Designing a minibinder against an arthropod phosphatidylethanolamine-binding protein

The target is a phosphatidylethanolamine-binding protein from an arthropod, with this sequence: MLASRISKVLVQPLLKTTLAPLNISAKCLHQISLHNIARKNMDTQGVVPDVIDSIPTHTVEVKYPSGAEVKFGNELTPTVVKDVPTHISWPSEEGALYTLCMTDPDAPSRQNPKYREWHHWLVVNIPDNDVGKGKTISEYVGSGPPKGTGLHRYVFLVYKQPGQLSPDEKFRSNRCGEGRECFKIREFAKKYKLGVPIAGNFYVAQWDDYVPKLYQQLSGD

The binding site consists mostly of loops, bordered by a helix. The starting design is a helical minibinder of 65 residues: MTPEEIKEEGHRLTFQAQFEFHNEYFRVYREHSGSSEAERQRLLAAADAAVHARLQRKLRRLRAQ

A model of the two together, with the target as the first chain:
Amino acid sequence: MLASRISKVLVQPLLKTTLAPLNISAKCLHQISLHNIARKNMDTQGVVPDVIDSIPTHTVEVKYPSGAEVKFGNELTPTVVKDVPTHISWPSEEGALYTLCMTDPDAPSRQNPKYREWHHWLVVNIPDNDVGKGKTISEYVGSGPPKGTGLHRYVFLVYKQPGQLSPDEKFRSNRCGEGRECFKIREFAKKYKLGVPIAGNFYVAQWDDYVPKLYQQLSGD
Amino acid sequence: MTPEEIKEEGHRLTFQAQFEFHNEYFRVYREHSGSSEAERQRLLAAADAAVHARLQRKLRRLRAQ
Repeated sequence: MLASRISKVLVQPLLKTTLAPLNISAKCLHQISLHNIARKNMDTQGVVPDVIDSIPTHTVEVKYPSGAEVKFGNELTPTVVKDVPTHISWPSEEGALYTLCMTDPDAPSRQNPKYREWHHWLVVNIPDNDVGKGKTISEYVGSGPPKGTGLHRYVFLVYKQPGQLSPDEKFRSNRCGEGRECFKIREFAKKYKLGVPIAGNFYVAQWDDYVPKLYQQLSGD
Repeated sequence: MTPEEIKEEGHRLTFQAQFEFHNEYFRVYREHSGSSEAERQRLLAAADAAVHARLQRKLRRLRAQ
């Protein structure tokens, strides 16, 4: 995309002086437009309708201790997402409680997703953005896509709760892969009356040499 | 077995099948590295179907208890 240098009313020297402050405004508007295009990736990459029914209004910001950031379908490696995010945030209301879910609809592969969805993280009763103060139902597990299955989508979703929840789902530690399969975030949201997600984001990842270590971890080593 | 124990045993068997899928994927790529990607994908689909069929038999036996 080209910023128009062609509007030349009053000859460019005067417009250049006037346009210096507008260059900052034009750069800001360009960044807003790129962000809105990026959110649409949730639709064009099939997160809508594979996981949710509509693109969430807001963004979940996610940053990993490796320095990796989630940016609406960017490719990350299992290695750089192996540890729980160091920063995660969304627009929150004072006094509200939130549910955070990270889920993979592409288990074991996008072409044949017979375990859709494999959930990687599930935390309820989160005050504001303070995930550590929530009740963890399923501990964070990084990406573990099988070799040769191509890119998997790893989707983050945040729901505003109608009140405090007492979920009956069994706790799943990060040393146990059992019970993570065939999760349905839509059904969980319906069960607990969560409505639509208020924020979302995702990355894609394929196998790297960390994945065997993750499977050893999930087998209870 | 209680209903909860049956449910959790089903999860254990299903996780075993997921581990078998991973092993089949490694095997196919190791043993058929000289084949086309289309041939490897066909072998993976066959292996996935076989693992899934075995899992379904184990789950049926579990639920019959």

On the target, the site includes an aromatic pair (Y115 and W118), a loop rich in proline and glycine (G144 to T149), a charged stretch (K170 to E181), and W207 with the helix residues Y215 and L218. The binder makes most of its contacts through its first helix.

All structures and outcomes here are computed, so each ranking reflects a predicted interface rather than an experiment. Mutations are made in the template, the best binder so far, which is initially the starting design.

1. What happens with H to S at position 11 and Q to F at position 18? Binder H11 rests on target E178 and G179 and hydrogen-bonds to E181, while Q18 lies against target Y115 and hydrogen-bonds to W118. The design ranks far worse, with no reliable binding pose. Losing those hydrogen bonds may contribute, but neither mutation can be singled out.

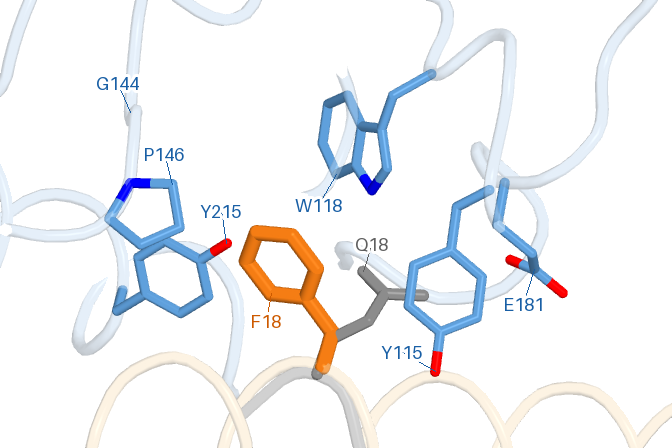
Q to F at position 18 is overlaid on the template's pose near target Y115 and W118, with the old side chain gray, the new one orange and target residues blue. These views use one predicted model apiece and draw its polar contacts as dashes; the text counts only contacts that most of the models share.

2. Binder T14 touches target Y115 and E181, and its neighbor F15 touches target G177, E178 and L218. How does the design fare with T to L at position 14 and F to Y at position 15? The calculation strongly disfavors it and cannot place the binder confidently. Both side chains grow, so crowding is one possible cause.

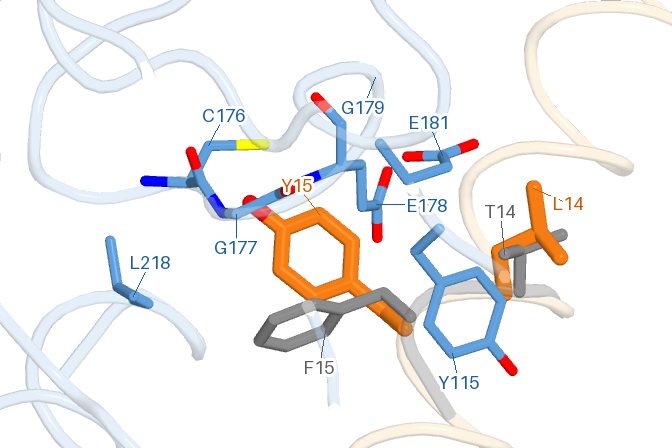
T to L at position 14 and F to Y at position 15 appear on the template's pose beside target Y115, E178, E181 and L218.

3. What follows from F to L at position 21 with D to W at position 48? Binder F21 sits against target K114 and Y115, while D48, on the second helix, only grazes target N112 and K114. This pair ranks far worse and leaves the pose uncertain. The cost could come from losing an aromatic face, from putting a bulky ring in place of an acid near K114, or both.

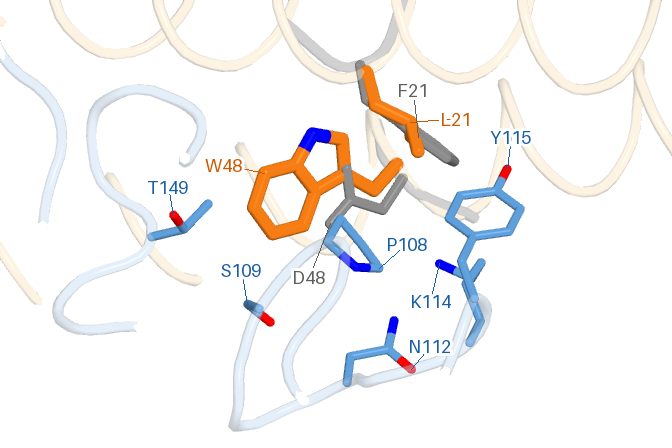
F to L at position 21 and D to W at position 48 are drawn on the template's pose with target N112, K114 and Y115.

4. Binder F26 leans on target W207. What does F to E at position 26 do alone? It is strongly disfavored, and no dependable pose emerges. This template appears to tolerate a charge in place of the ring-to-ring contact poorly.

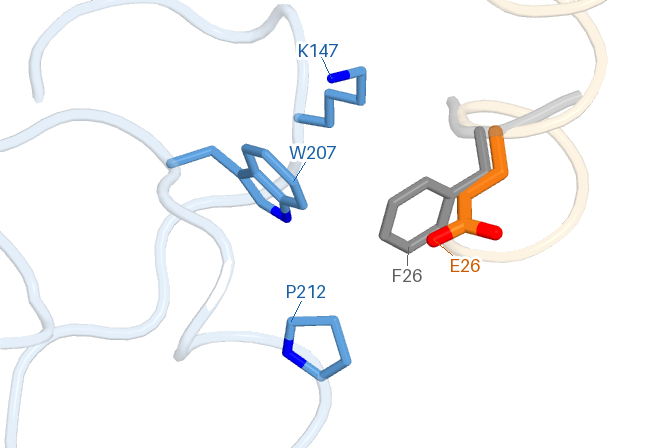
F to E at position 26 is laid onto the template's pose near target K147, W207 and P212.

5. How about F to D at position 26 with Y to H at position 29? Binder F26 contacts target W207, and Y29 covers target K147 and G148. The design ranks far worse, again without a trustworthy pose. An acid at position 26 may suffice to explain this, as in design 4, though the smaller ring at position 29 could add to it.

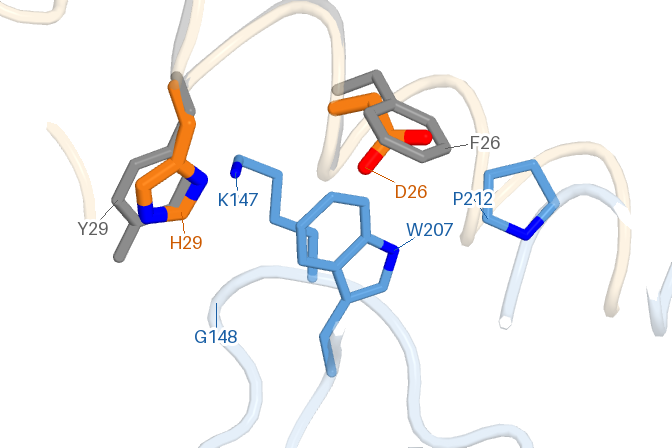
F to D at position 26 and Y to H at position 29 are overlaid on the template's pose by target K147, G148 and W207.

6. Binder F19 lies against target Y215. What is the effect of F to L at position 19? The design ranks far better and becomes the template. L19 still meets Y215, so the contacts do not explain the gain. A smaller hydrophobic side chain may fit the target helix more easily in this particular background.

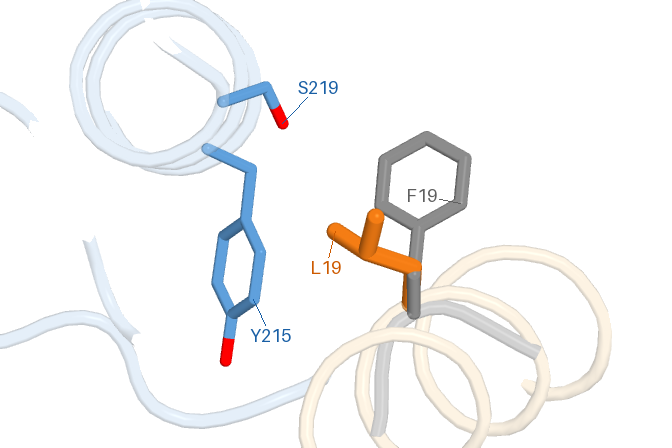
F to L at position 19 is shown with target Y215 and S219.

7. What comes of Q to W at position 18 with F to P at position 26? Binder Q18 engages target Y115 and W118, and F26 touches target W207. The result ranks worse. W18 spreads over target A107, P108, Y115, W118, P146 and Y215, hydrogen-bonding to the last, while P26 touches target K147 instead of W207. Proline may disturb the binder's helix enough to offset the wider contact, though the two effects are not separated.

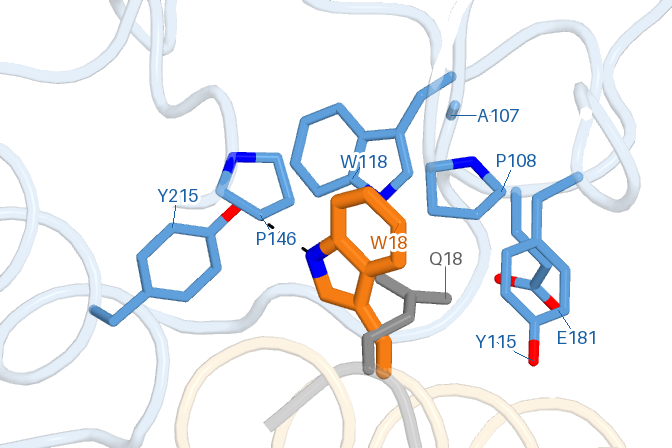
Q to W at position 18 is shown among target P108, Y115, W118, P146 and Y215.

8. Binder T14 contacts target Y115 and E181, and Y25 rests on target K147 and T149. Where do T to K at position 14 and Y to L at position 25 leave the design? It ranks far worse, with no reliable placement. As in design 2, a longer side chain replaces T14, which hints at limited room there, but both designs carry a second mutation.

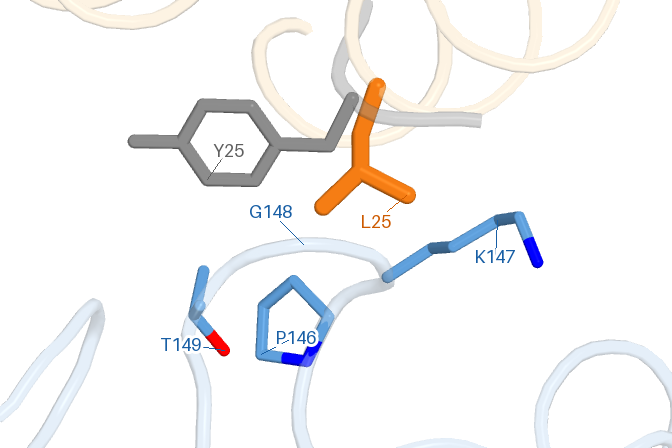
Y to L at position 25 appears on the template's pose beside target P146 to T149.

9. What about Y to A at position 25 with V to I at position 28? Binder Y25 touches target K147 and T149, whereas V28 has no consistent target contact. The calculation favors this design, and both mutations enter the template. A25 keeps the contact with K147, and I28 makes no lasting contact. Small, helix-friendly alanine may sit more comfortably against the loop, although isoleucine could help within the binder.

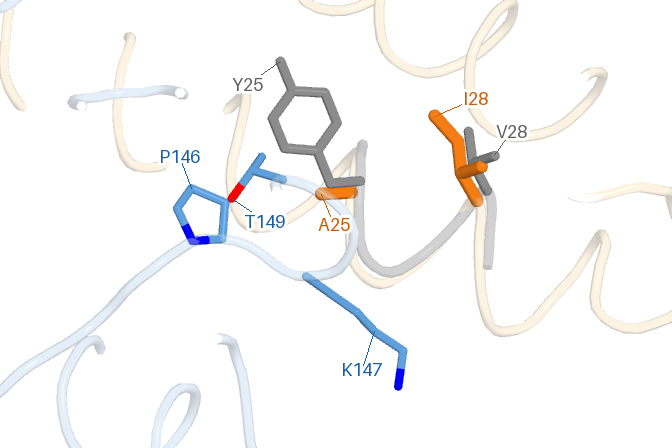
Y to A at position 25 and V to I at position 28 are shown with target P146, K147 and T149.

10. Binder F15 spans target G177, E178 and L218. How does F to Q at position 15 rank? It ranks far worse, and the prediction settles on no convincing pose. The ring probably provides a broad nonpolar surface between the target's loop and helix that flexible, polar glutamine cannot replace.

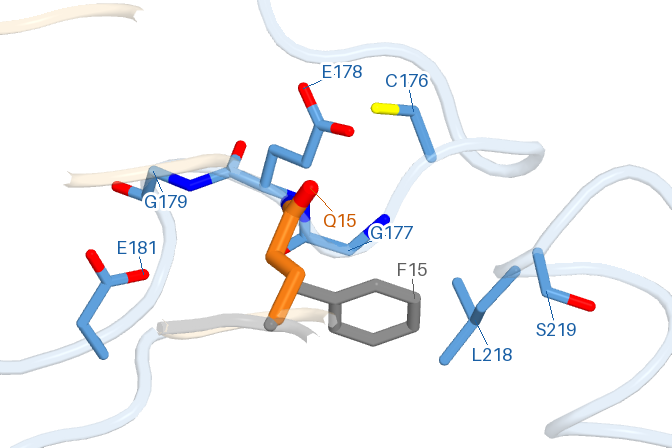
F to Q at position 15 is laid onto the template's pose near target G177, E178 and L218.

11. What results from Q to M at position 18 with D to T at position 48? Binder Q18 contacts target Y115 and hydrogen-bonds to W118, and in this template D48 forms a salt bridge with target K114. The pair is strongly disfavored. The binder shifts, leaving M18 brushing target I24 and C28, T48 without a steady partner, and A25 away from target K147. The lost polar interactions may have helped hold the original pose.

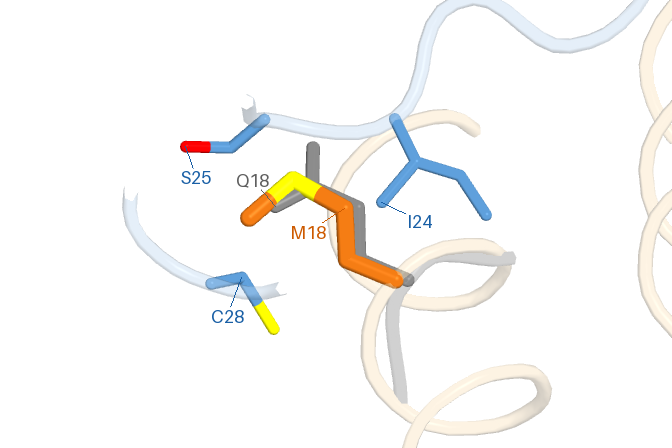
Q to M at position 18 is shown near target I24, S25 and C28, with the template binder laid onto this design's pose.

12. Binder H11 touches target E178 and G179 and hydrogen-bonds to E181, while F26 rests on target W207. What happens with H to K at position 11 and F to E at position 26? The design ranks better and becomes the template. E26 lies against target K147 and hydrogen-bonds to W207, while K11 touches target G179, close to the like charge of R172. Binder F15 gains contact with target Y215, and binder E8 loses its packing against target K170. Glutamate plausibly suits a tryptophan NH with a lysine nearby, yet the same mutation is strongly disfavored in design 4. Its effect apparently depends on K11 or the other mutations adopted since.

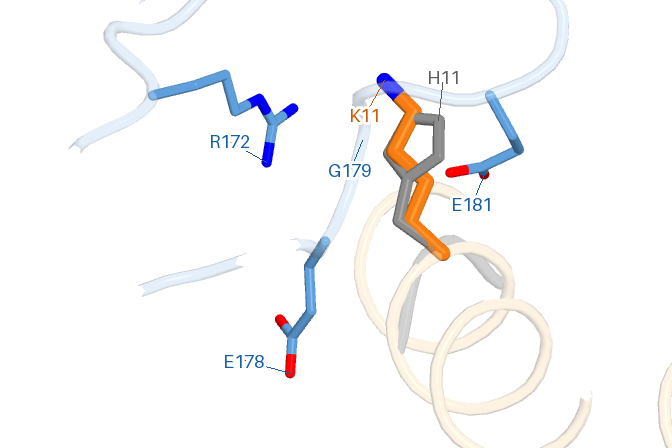
H to K at position 11 is shown with target R172, E178, G179 and E181.

13. What do K to Y at position 11 and A to Y at position 17 bring? Binder K11 sits by target G179 and R172, and A17 only skims target Y115. The ranking is about the same, so the template stays. Y11 contacts target R172, E178, G179 and E181, while Y17 finds no steady partner. Broader contact and removal of a like charge bring no evident net gain.

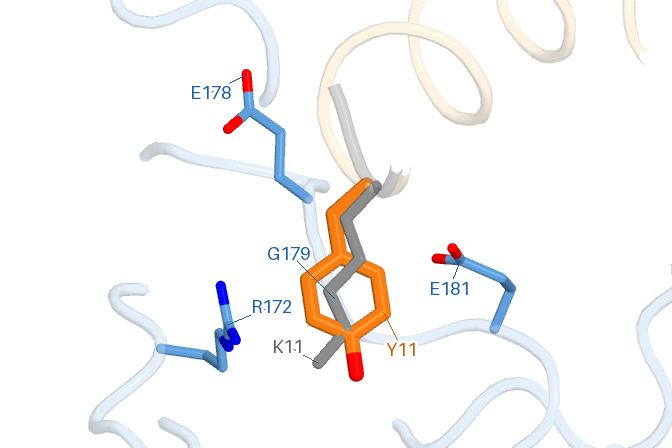
K to Y at position 11 appears beside target R172, E178, G179 and E181.

14. Binder Q18 lies on target Y115 and hydrogen-bonds to W118. How does Q to M at position 18 fare alone? It ranks about level with the template, which is retained. M18 nestles against both aromatic residues, perhaps making up for the hydrogen bond with nonpolar contact. This points toward the loss of D48 in design 11, although the templates differ.

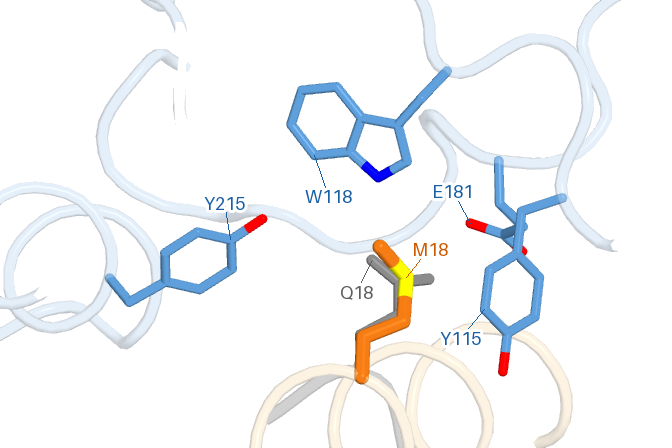
Q to M at position 18 is shown with target Y115, W118, E181 and Y215.

15. What is the effect of K to G at position 11 with H to V at position 22? Binder K11 is near target G179 and R172, while H22 touches target P146 and Y215 and hydrogen-bonds to the latter. The ranking hardly moves, and neither mutation is kept. G11 only grazes target E178, G179 and E181, V22 still meets P146 and Y215, and binder E8 again packs against target K170. The histidine's hydrogen bond seems dispensable in this combination.

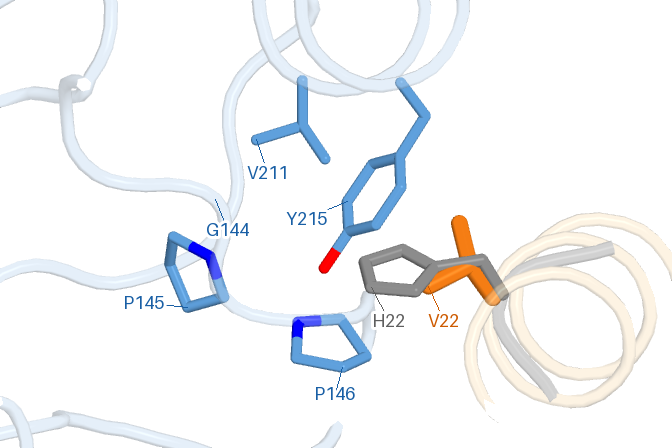
H to V at position 22 is shown among target G144, P145, P146, V211 and Y215.

16. Binder H22 engages target P146 and Y215, and E26 touches target K147 and hydrogen-bonds to W207. What follows from H to L at position 22 with E to V at position 26? The calculation strongly disfavors the design and gives no dependable pose. Since valine is tolerated at position 22 in design 15, leucine's shape or the loss of E26 seems a likelier cause than the missing histidine hydrogen bond.

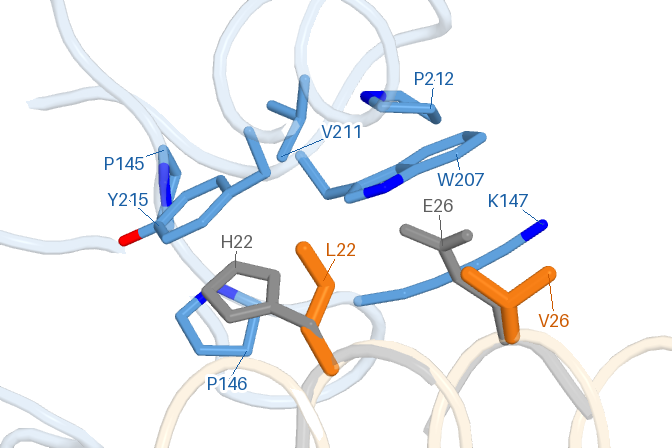
H to L at position 22 and E to V at position 26 are overlaid on the template's pose near target P146, K147, W207 and Y215.

17. Binder L19 rests on target Y215. What does L to F at position 19, the reverse of design 6, do here? It ranks about the same, and the template keeps leucine. F19 contacts Y215, binder E8 packs against target K170 again, and binder H22 gains a hydrogen bond to the backbone of target G144. Leucine's earlier advantage thus appears to depend on the surrounding sequence.

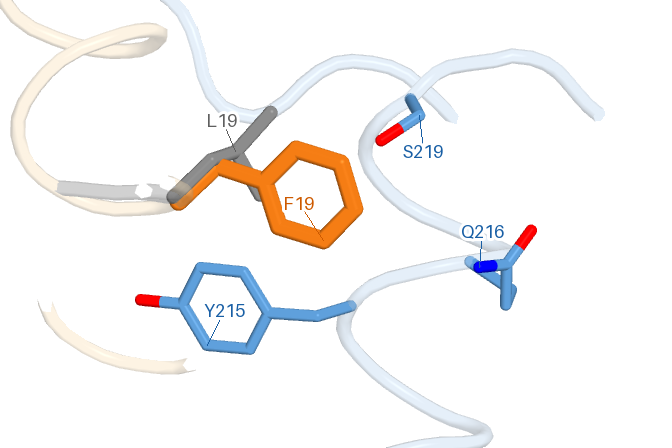
L to F at position 19 is shown with target Y215, Q216 and S219.

The best overall is design 12, which carries L19, A25, I28, K11 and E26. It ranks far better than the start and has a confidently predicted interface. Its sequence is: MTPEEIKEEGKRLTFQAQLEFHNEAERIYREHSGSSEAERQRLLAAADAAVHARLQRKLRRLRAQ

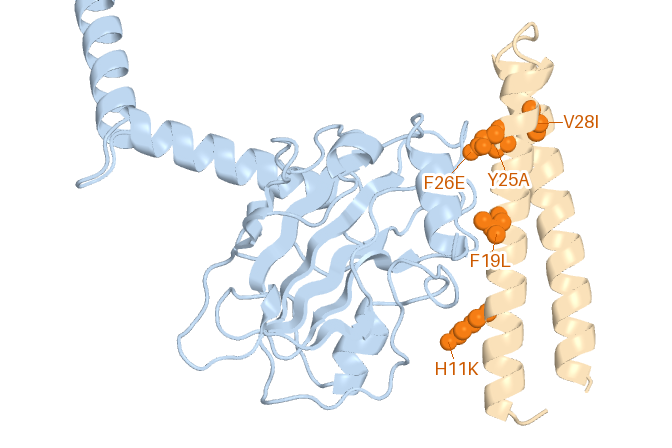
The final complex is shown with the target pale blue, the binder pale orange and side chains that differ from the start as orange spheres.

Against this target, the predictions favor a binder helix with phenylalanine at position 15, bridging target G177 and E178 to Y215 and L218. They accept glutamine or methionine at position 18 against target Y115 and W118. Position 19 takes a hydrophobic residue against target Y215, with leucine matching or outranking phenylalanine. Along the target's P146 loop, they favor alanine at position 25 when paired with I28, and accept histidine at position 22, or valine alongside G11. Position 26 can meet target W207 with phenylalanine or, in a suitable background, glutamate. Position 11 tolerates varied side chains in the later designs.

The favored design also keeps binder T14, F21 and Y29, with acids at positions 8 and 48 facing target K170 and R172, and target K114, respectively, though none of these is tested alone. The predictions argue against glutamine at position 15 and, on the evidence of paired mutations only, against longer side chains at position 14, proline or valine at position 26, and replacing D48.